The target is a GNAT family acetyltransferase from Streptococcus.

Target sequence: MQIRTIIEKDYEQVLALQNHIWTPYNSPVFDQKWTVDDILKRRGSRADILIAVENDLVLGMLSYNPMYPFEQGDHVVTFGLAVHPNAQGKGVGKALLLAFFELAHSLDFLKISMHVTAGNSSAIALYEKMGFQLEAKLEGNLRINGVFHDNLMYGKWLEGQDA

Starting nanobody (both chains are numbered sequentially): QVQLQESGGGLVQPGGSLRLSCAASGSTFSSYIFGWYRQPPGKQREWVATITKLGLTRYADSVKGRFAISRDNAKNTVYLQMNDLKPEDTAVYYCNAMKRSRESWGQGTQVTVSS

All structures and binding effects described here are computed rather than measured, and may be mistaken.

## Round 1: R58L+M98L

Against the target, the R58L+M98L variant is predicted to perform worse than the running best, here the starting nanobody. The swaps remove a positive charge from CDR2 and put a branched side chain in place of a flexible methionine in CDR3. Neither design is placed reliably on the target, so contacts cannot explain the decline.

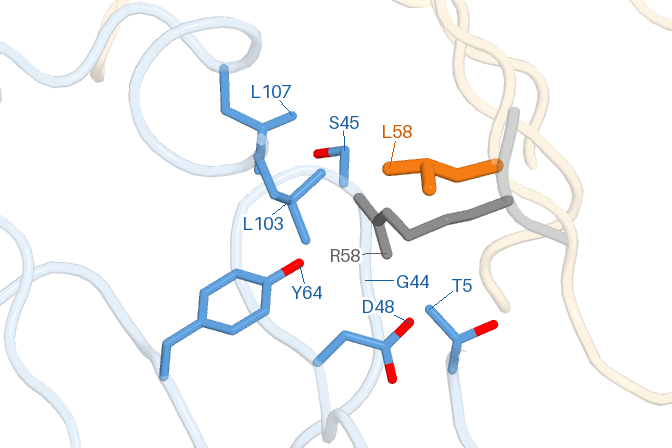
R58L near target G44, S45 and D48, with the old side chain in gray, the new one in orange and target residues in blue. In every panel, a dashed line is a polar contact in that particular model; only those that persist from model to model count as bonds in the text.

## Round 2: I33N+S101T

Applied to this binder, I33N+S101T is predicted to be detrimental to binding. Position 33 in CDR1 turns from hydrophobic to polar, while position 101 in CDR3 keeps its hydroxyl and gains a methyl group. The binding mode is still undefined, leaving no structural basis for blaming either swap. The starting sequence stays.

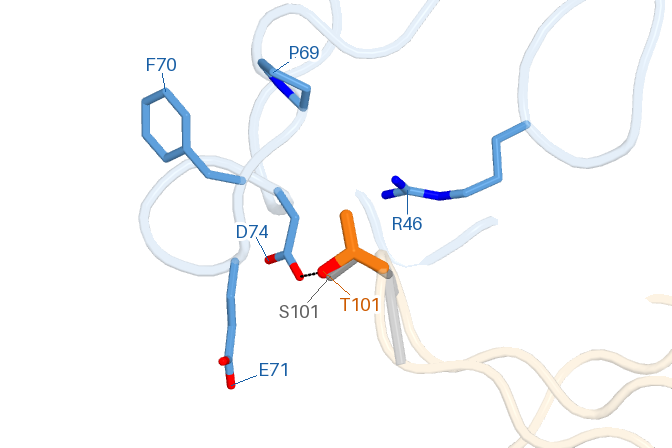
S101T with target R46, E71 and D74.

## Round 3: L54T+R58N

Once L54T+R58N is made, the modelled interaction with the target is greatly strengthened, and a well-defined complex emerges. Both swaps lie in CDR2. Binder T54 rests against S106 on a target helix, and binder N58 forms a hydrogen bond with D48 on a target strand. Compact polar side chains plausibly suit these polar partners, although the gain cannot be divided between them. Both are carried forward.

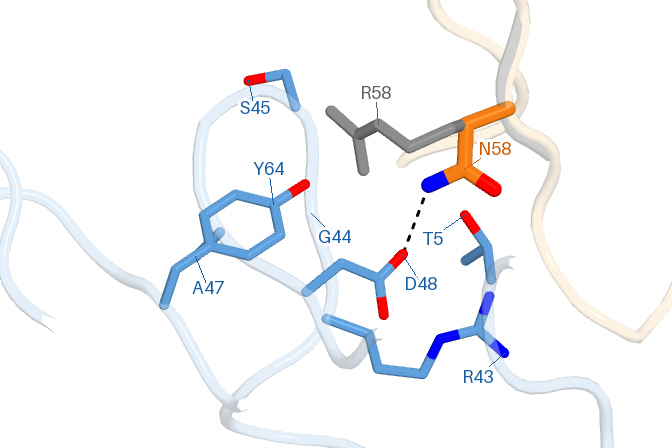
R58N with target T5, S45 and D48.

## Round 4: S31I+L56I

With S31I+L56I, predicted affinity improves. Position 31 in CDR1 has no persistent contact with the target as either serine or isoleucine. Position 56 in CDR2 lies against target L103 before and after, keeping a hydrophobic pairing. Isoleucine may fit that helix surface better, but the unchanged contacts do not establish this. The variant becomes the running best.

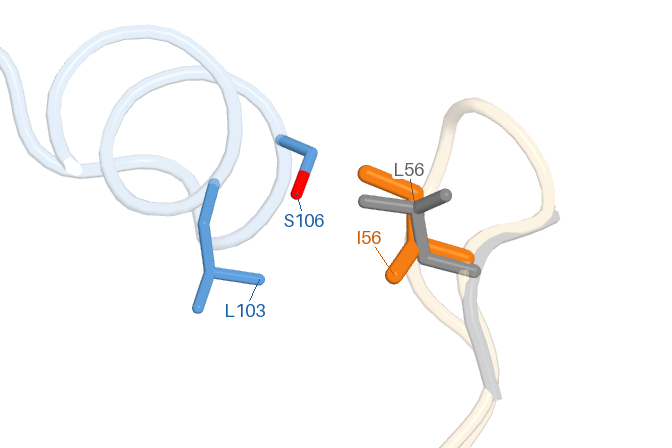
L56I with target L103 and S106.

## Round 5: I33L+M98A

Introduced into the binder, I33L+M98A gives a predicted affinity that is compromised. L33 still meets target L107, but A98 loses the contact that methionine makes with target S45, presumably because it is too short. Binder K53 also loses its packing and salt bridge with target D108, while binder Y32 moves into contact with that aspartate. Either loss could contribute, and the swaps are dropped.

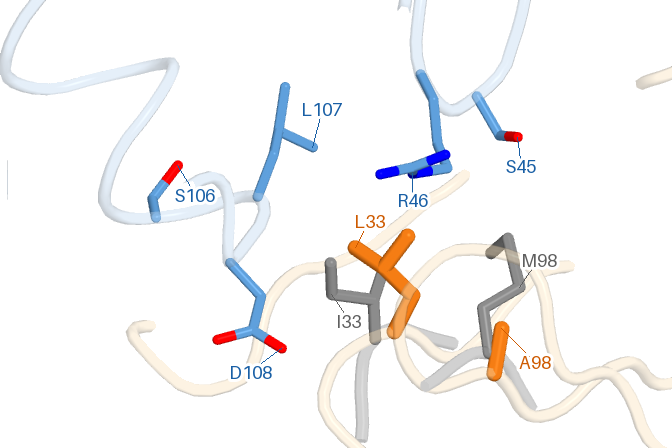
I33L+M98A with target S45, L107 and D108.

## Round 6: I33L+Y59F

Against the target, the I33L+Y59F variant is predicted to perform far worse than the running best. L33 remains on target L107, and position 59 in CDR2 only grazes target R43, with or without its hydroxyl. As in round 5, binder Y32 gains contact with target D108 as binder K53 loses it, and position 98 leaves target S45, this time while still a methionine. The repeated pattern suggests that leucine at 33 disturbs the neighbouring loops.

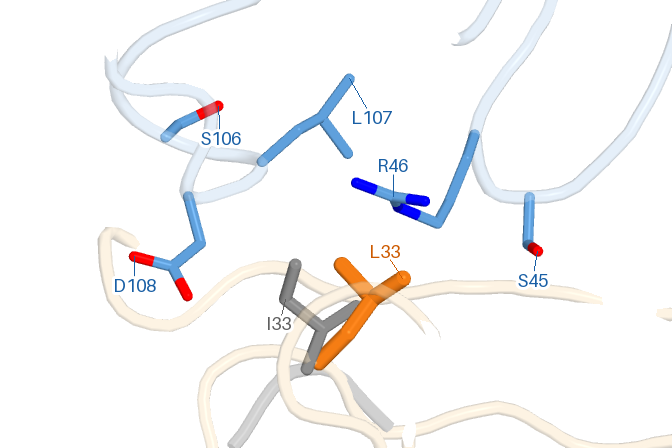
I33L with target S45, L107 and D108.

## Round 7: I33V+Y59F

The I33V+Y59F pair is predicted to benefit binding. V33 keeps the contact with target L107, and F59 remains marginal to target R43. Binder T52 gains a hydrogen bond to target S106, and binder K53 pairs with the same residue backbone to backbone.

This variant differs from that of round 6 only at position 33, so valine is clearly favored over leucine there. Its smaller, beta-branched side chain may let CDR2 settle against the helix. The contribution of Y59F itself is unresolved, and both swaps join the running best.

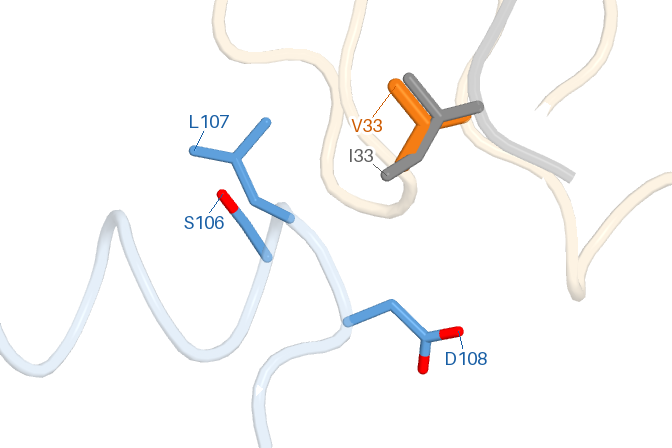
I33V with target S106, L107 and D108.

## Round 8: T50N+R100G

With T50N+R100G in place, the predicted interaction is severely undermined, and the complex is no longer modelled reliably. In the running best, T50 in CDR2 sits against target S45. R100 in CDR3 lies across target D74, H75, D108 and L110, making a salt bridge with D108 and a hydrogen bond to its backbone. Glycine can supply none of this side-chain chemistry, a likely cause of the decline, though T50N may add to it.

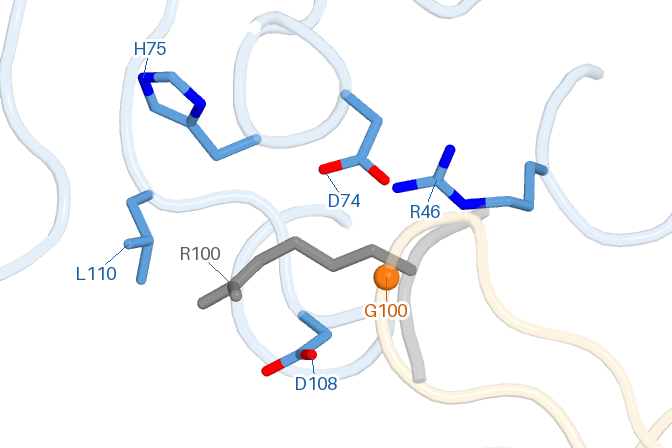
R100G with target D74, H75, D108 and L110.

## Round 9: T52R+S101L

For T52R+S101L, predicted affinity is heavily compromised. Before the swaps, binder T52 nestles against target S106 and L107 and hydrogen bonds to S106, while binder S101 bonds to target D74 through both side chain and backbone. The variant has no dependable binding mode. Arginine may be too large beside the helix, and leucine offers no hydroxyl to the aspartate, so either could be responsible.

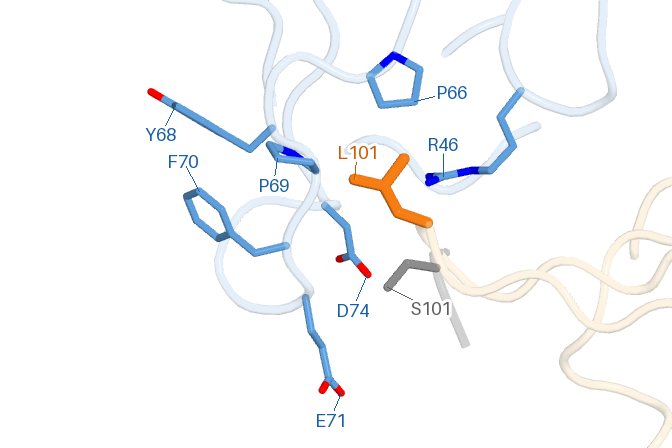
S101L with target R46, E71 and D74.

## Round 10: I56L+N58T

Introducing I56L+N58T lowers the predicted affinity. L56 retains the contact with target L103, but T58 merely brushes target T5 and D48, and the hydrogen bond from N58 is gone. Threonine probably lacks the reach of the asparagine amide. Binder K99 also loses its salt bridge with target D108, and a new backbone hydrogen bond from binder F59 to target R43 apparently does not compensate. The round 7 design stays.

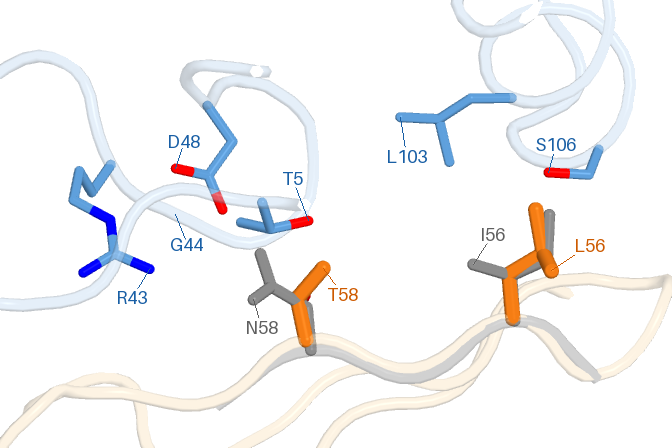
I56L+N58T with target T5, D48, L103 and S106.

## Round 11: T54H+R100Y

Against the target, the T54H+R100Y variant is expected to perform much worse than the running best. Rings replace both the small threonine on target S106 and the arginine paired with target D108, and the model no longer settles on a placement. Tyrosine has bulk but no positive charge, so the result fits a need for charge at binder position 100. Crowding by H54 is also possible.

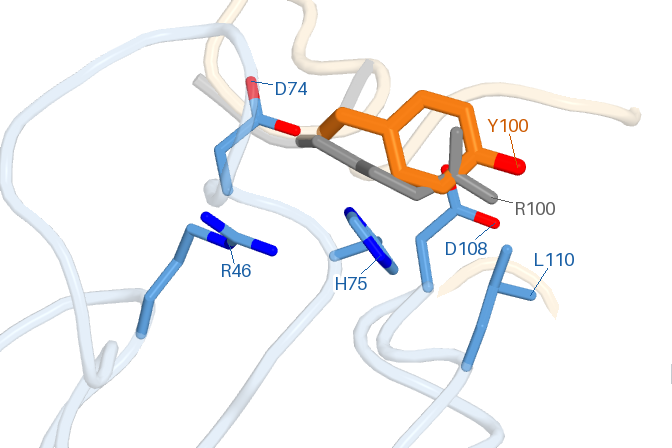
R100Y with target D74, H75, D108 and L110.

## Round 12: V33T+I56L

Applied to this binder, V33T+I56L is predicted to be highly detrimental. T33 only skims target S106 and L107, whereas valine packs against L107. L56 touches target S106 as well as L103, and binder K99 gains packing on target D108, but the backbone hydrogen bond between binder K53 and target S106 disappears. Threonine is close to valine in shape, which suggests that position 33 needs to be nonpolar as well as compact. I56L may share the cost.

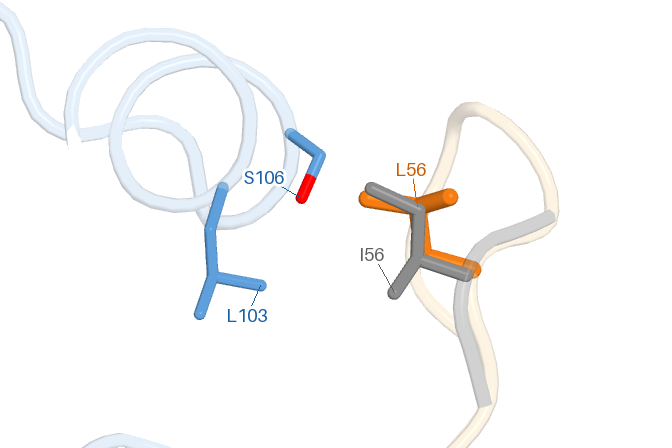
I56L with target L103 and S106.

## Round 13: T50E+S101L

Once T50E+S101L is made, the computed interaction is sharply weakened, and no trustworthy complex remains. Glutamate brings length and negative charge to the site where binder T50 meets target S45. Leucine again removes the hydroxyl that bonds to target D74. The result resembles round 9, but S101L has a potentially disruptive partner in both cases, so its own effect is uncertain.

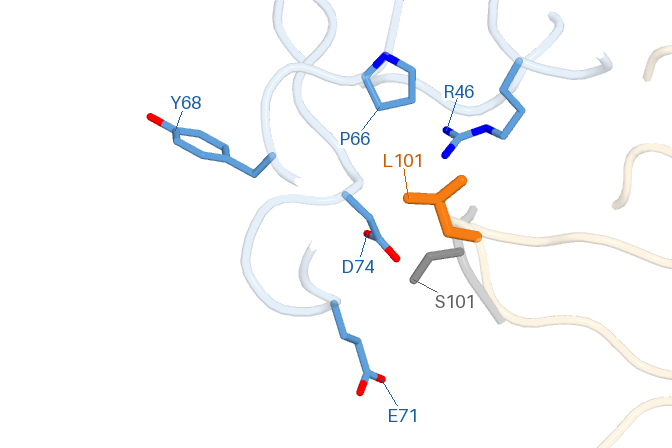
S101L with target R46, Y68, E71 and D74.

## Round 14: T50I+N58E

For T50I+N58E, predicted affinity falls steeply, and the binder's position becomes uncertain. Isoleucine keeps the branching of T50 but is larger and lacks a hydroxyl, which may suit target S45 poorly. Glutamate replaces the amide that bonds to target D48 with a like charge, making repulsion a reasonable but unproven explanation. Neither swap is kept.

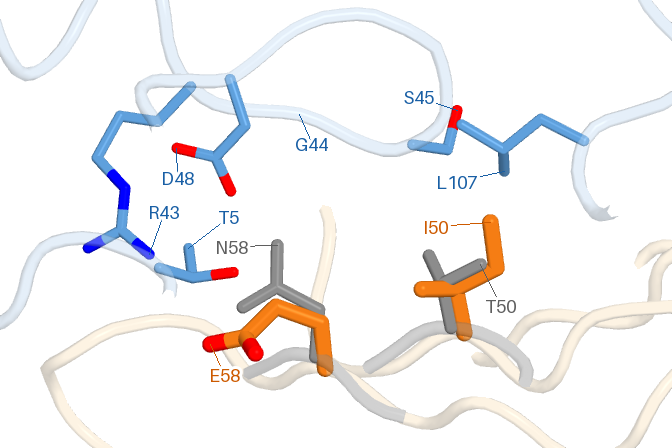
T50I+N58E with target S45, D48 and L107.

## Round 15: I56Q+F59R

Introduced into the binder, I56Q+F59R gives a predicted affinity that is greatly reduced. Q56 forms a hydrogen bond with target S106 but gives up the packing of isoleucine on target L103. R59 has only the glancing contact with target R43 that phenylalanine has, while adding a positive charge near it. The new hydrogen bond evidently fails to offset the lost hydrophobic contact, the added charge or both.

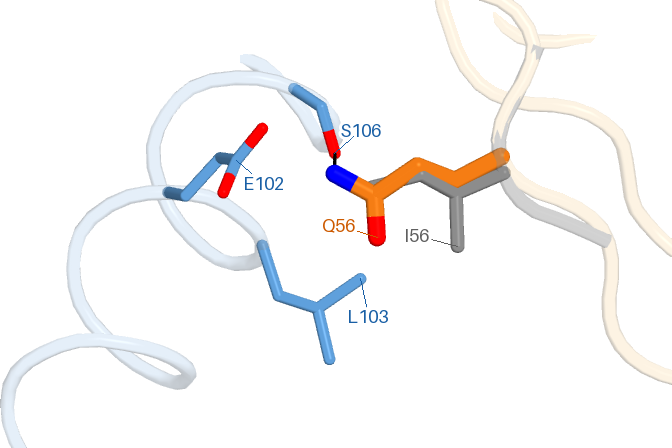
I56Q with target E102, L103 and S106.

## Round 16: N58H+R100P

Against the target, the N58H+R100P variant is predicted to perform far worse than the running best, with no reliable binding mode. Histidine puts a bulkier ring where binder N58 bonds to target D48. Proline removes the charge and reach that R100 brings to target D108 and its neighbours, and constrains the CDR3 backbone. Both changes could matter, and neither is kept.

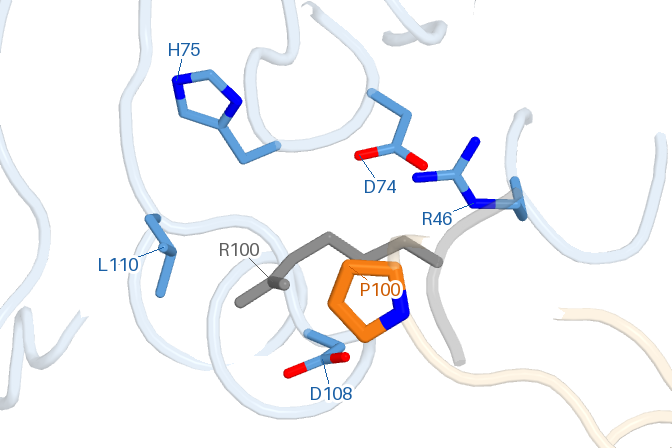
R100P laid onto the earlier design's pose, with target D74, H75, D108 and L110.

## Final design and target preferences

The best design overall is that of round 7. It carries S31I+I33V+L54T+L56I+R58N+Y59F and is predicted to bind far better than the starting nanobody, through a confidently modelled interface.

Final sequence: QVQLQESGGGLVQPGGSLRLSCAASGSTFSIYVFGWYRQPPGKQREWVATITKTGITNFADSVKGRFAISRDNAKNTVYLQMNDLKPEDTAVYYCNAMKRSRESWGQGTQVTVSS

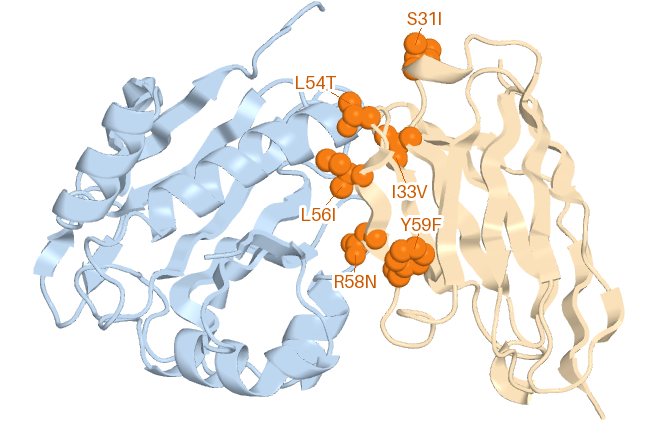
The final complex, with the target in pale blue, the binder in pale orange and side chains that differ from the start as orange spheres.

On the target helix bearing L103, S106 and L107, the predictions favor compact side chains. Binder V33 and I56 supply hydrophobic contact with the leucines, while T52, T54 and the K53 backbone engage S106.

At the acidic target loops, they favor positive charge and hydrogen bond donors. Binder K53, K99 and R100 form salt bridges with target D108, binder R102 pairs with target E71, and binder S101 bonds to target D74.

Around target S45 and D48, they favor keeping binder T50 and M98 against the serine and a neutral amide, N58, at the aspartate. Untested framework residues complete the interface: binder Y37 and W47 meet target S45, D61 engages target Y11 and R43 despite the like charge of nearby E8, and K64 rests on target I7.

Because every round changes two positions, most individual preferences are inferences. The predictions most clearly disfavor leucine at binder position 33. They also argue against polar residues at 33 or 56, larger side chains at 50, 52 or 54, and replacing N58, R100 or S101.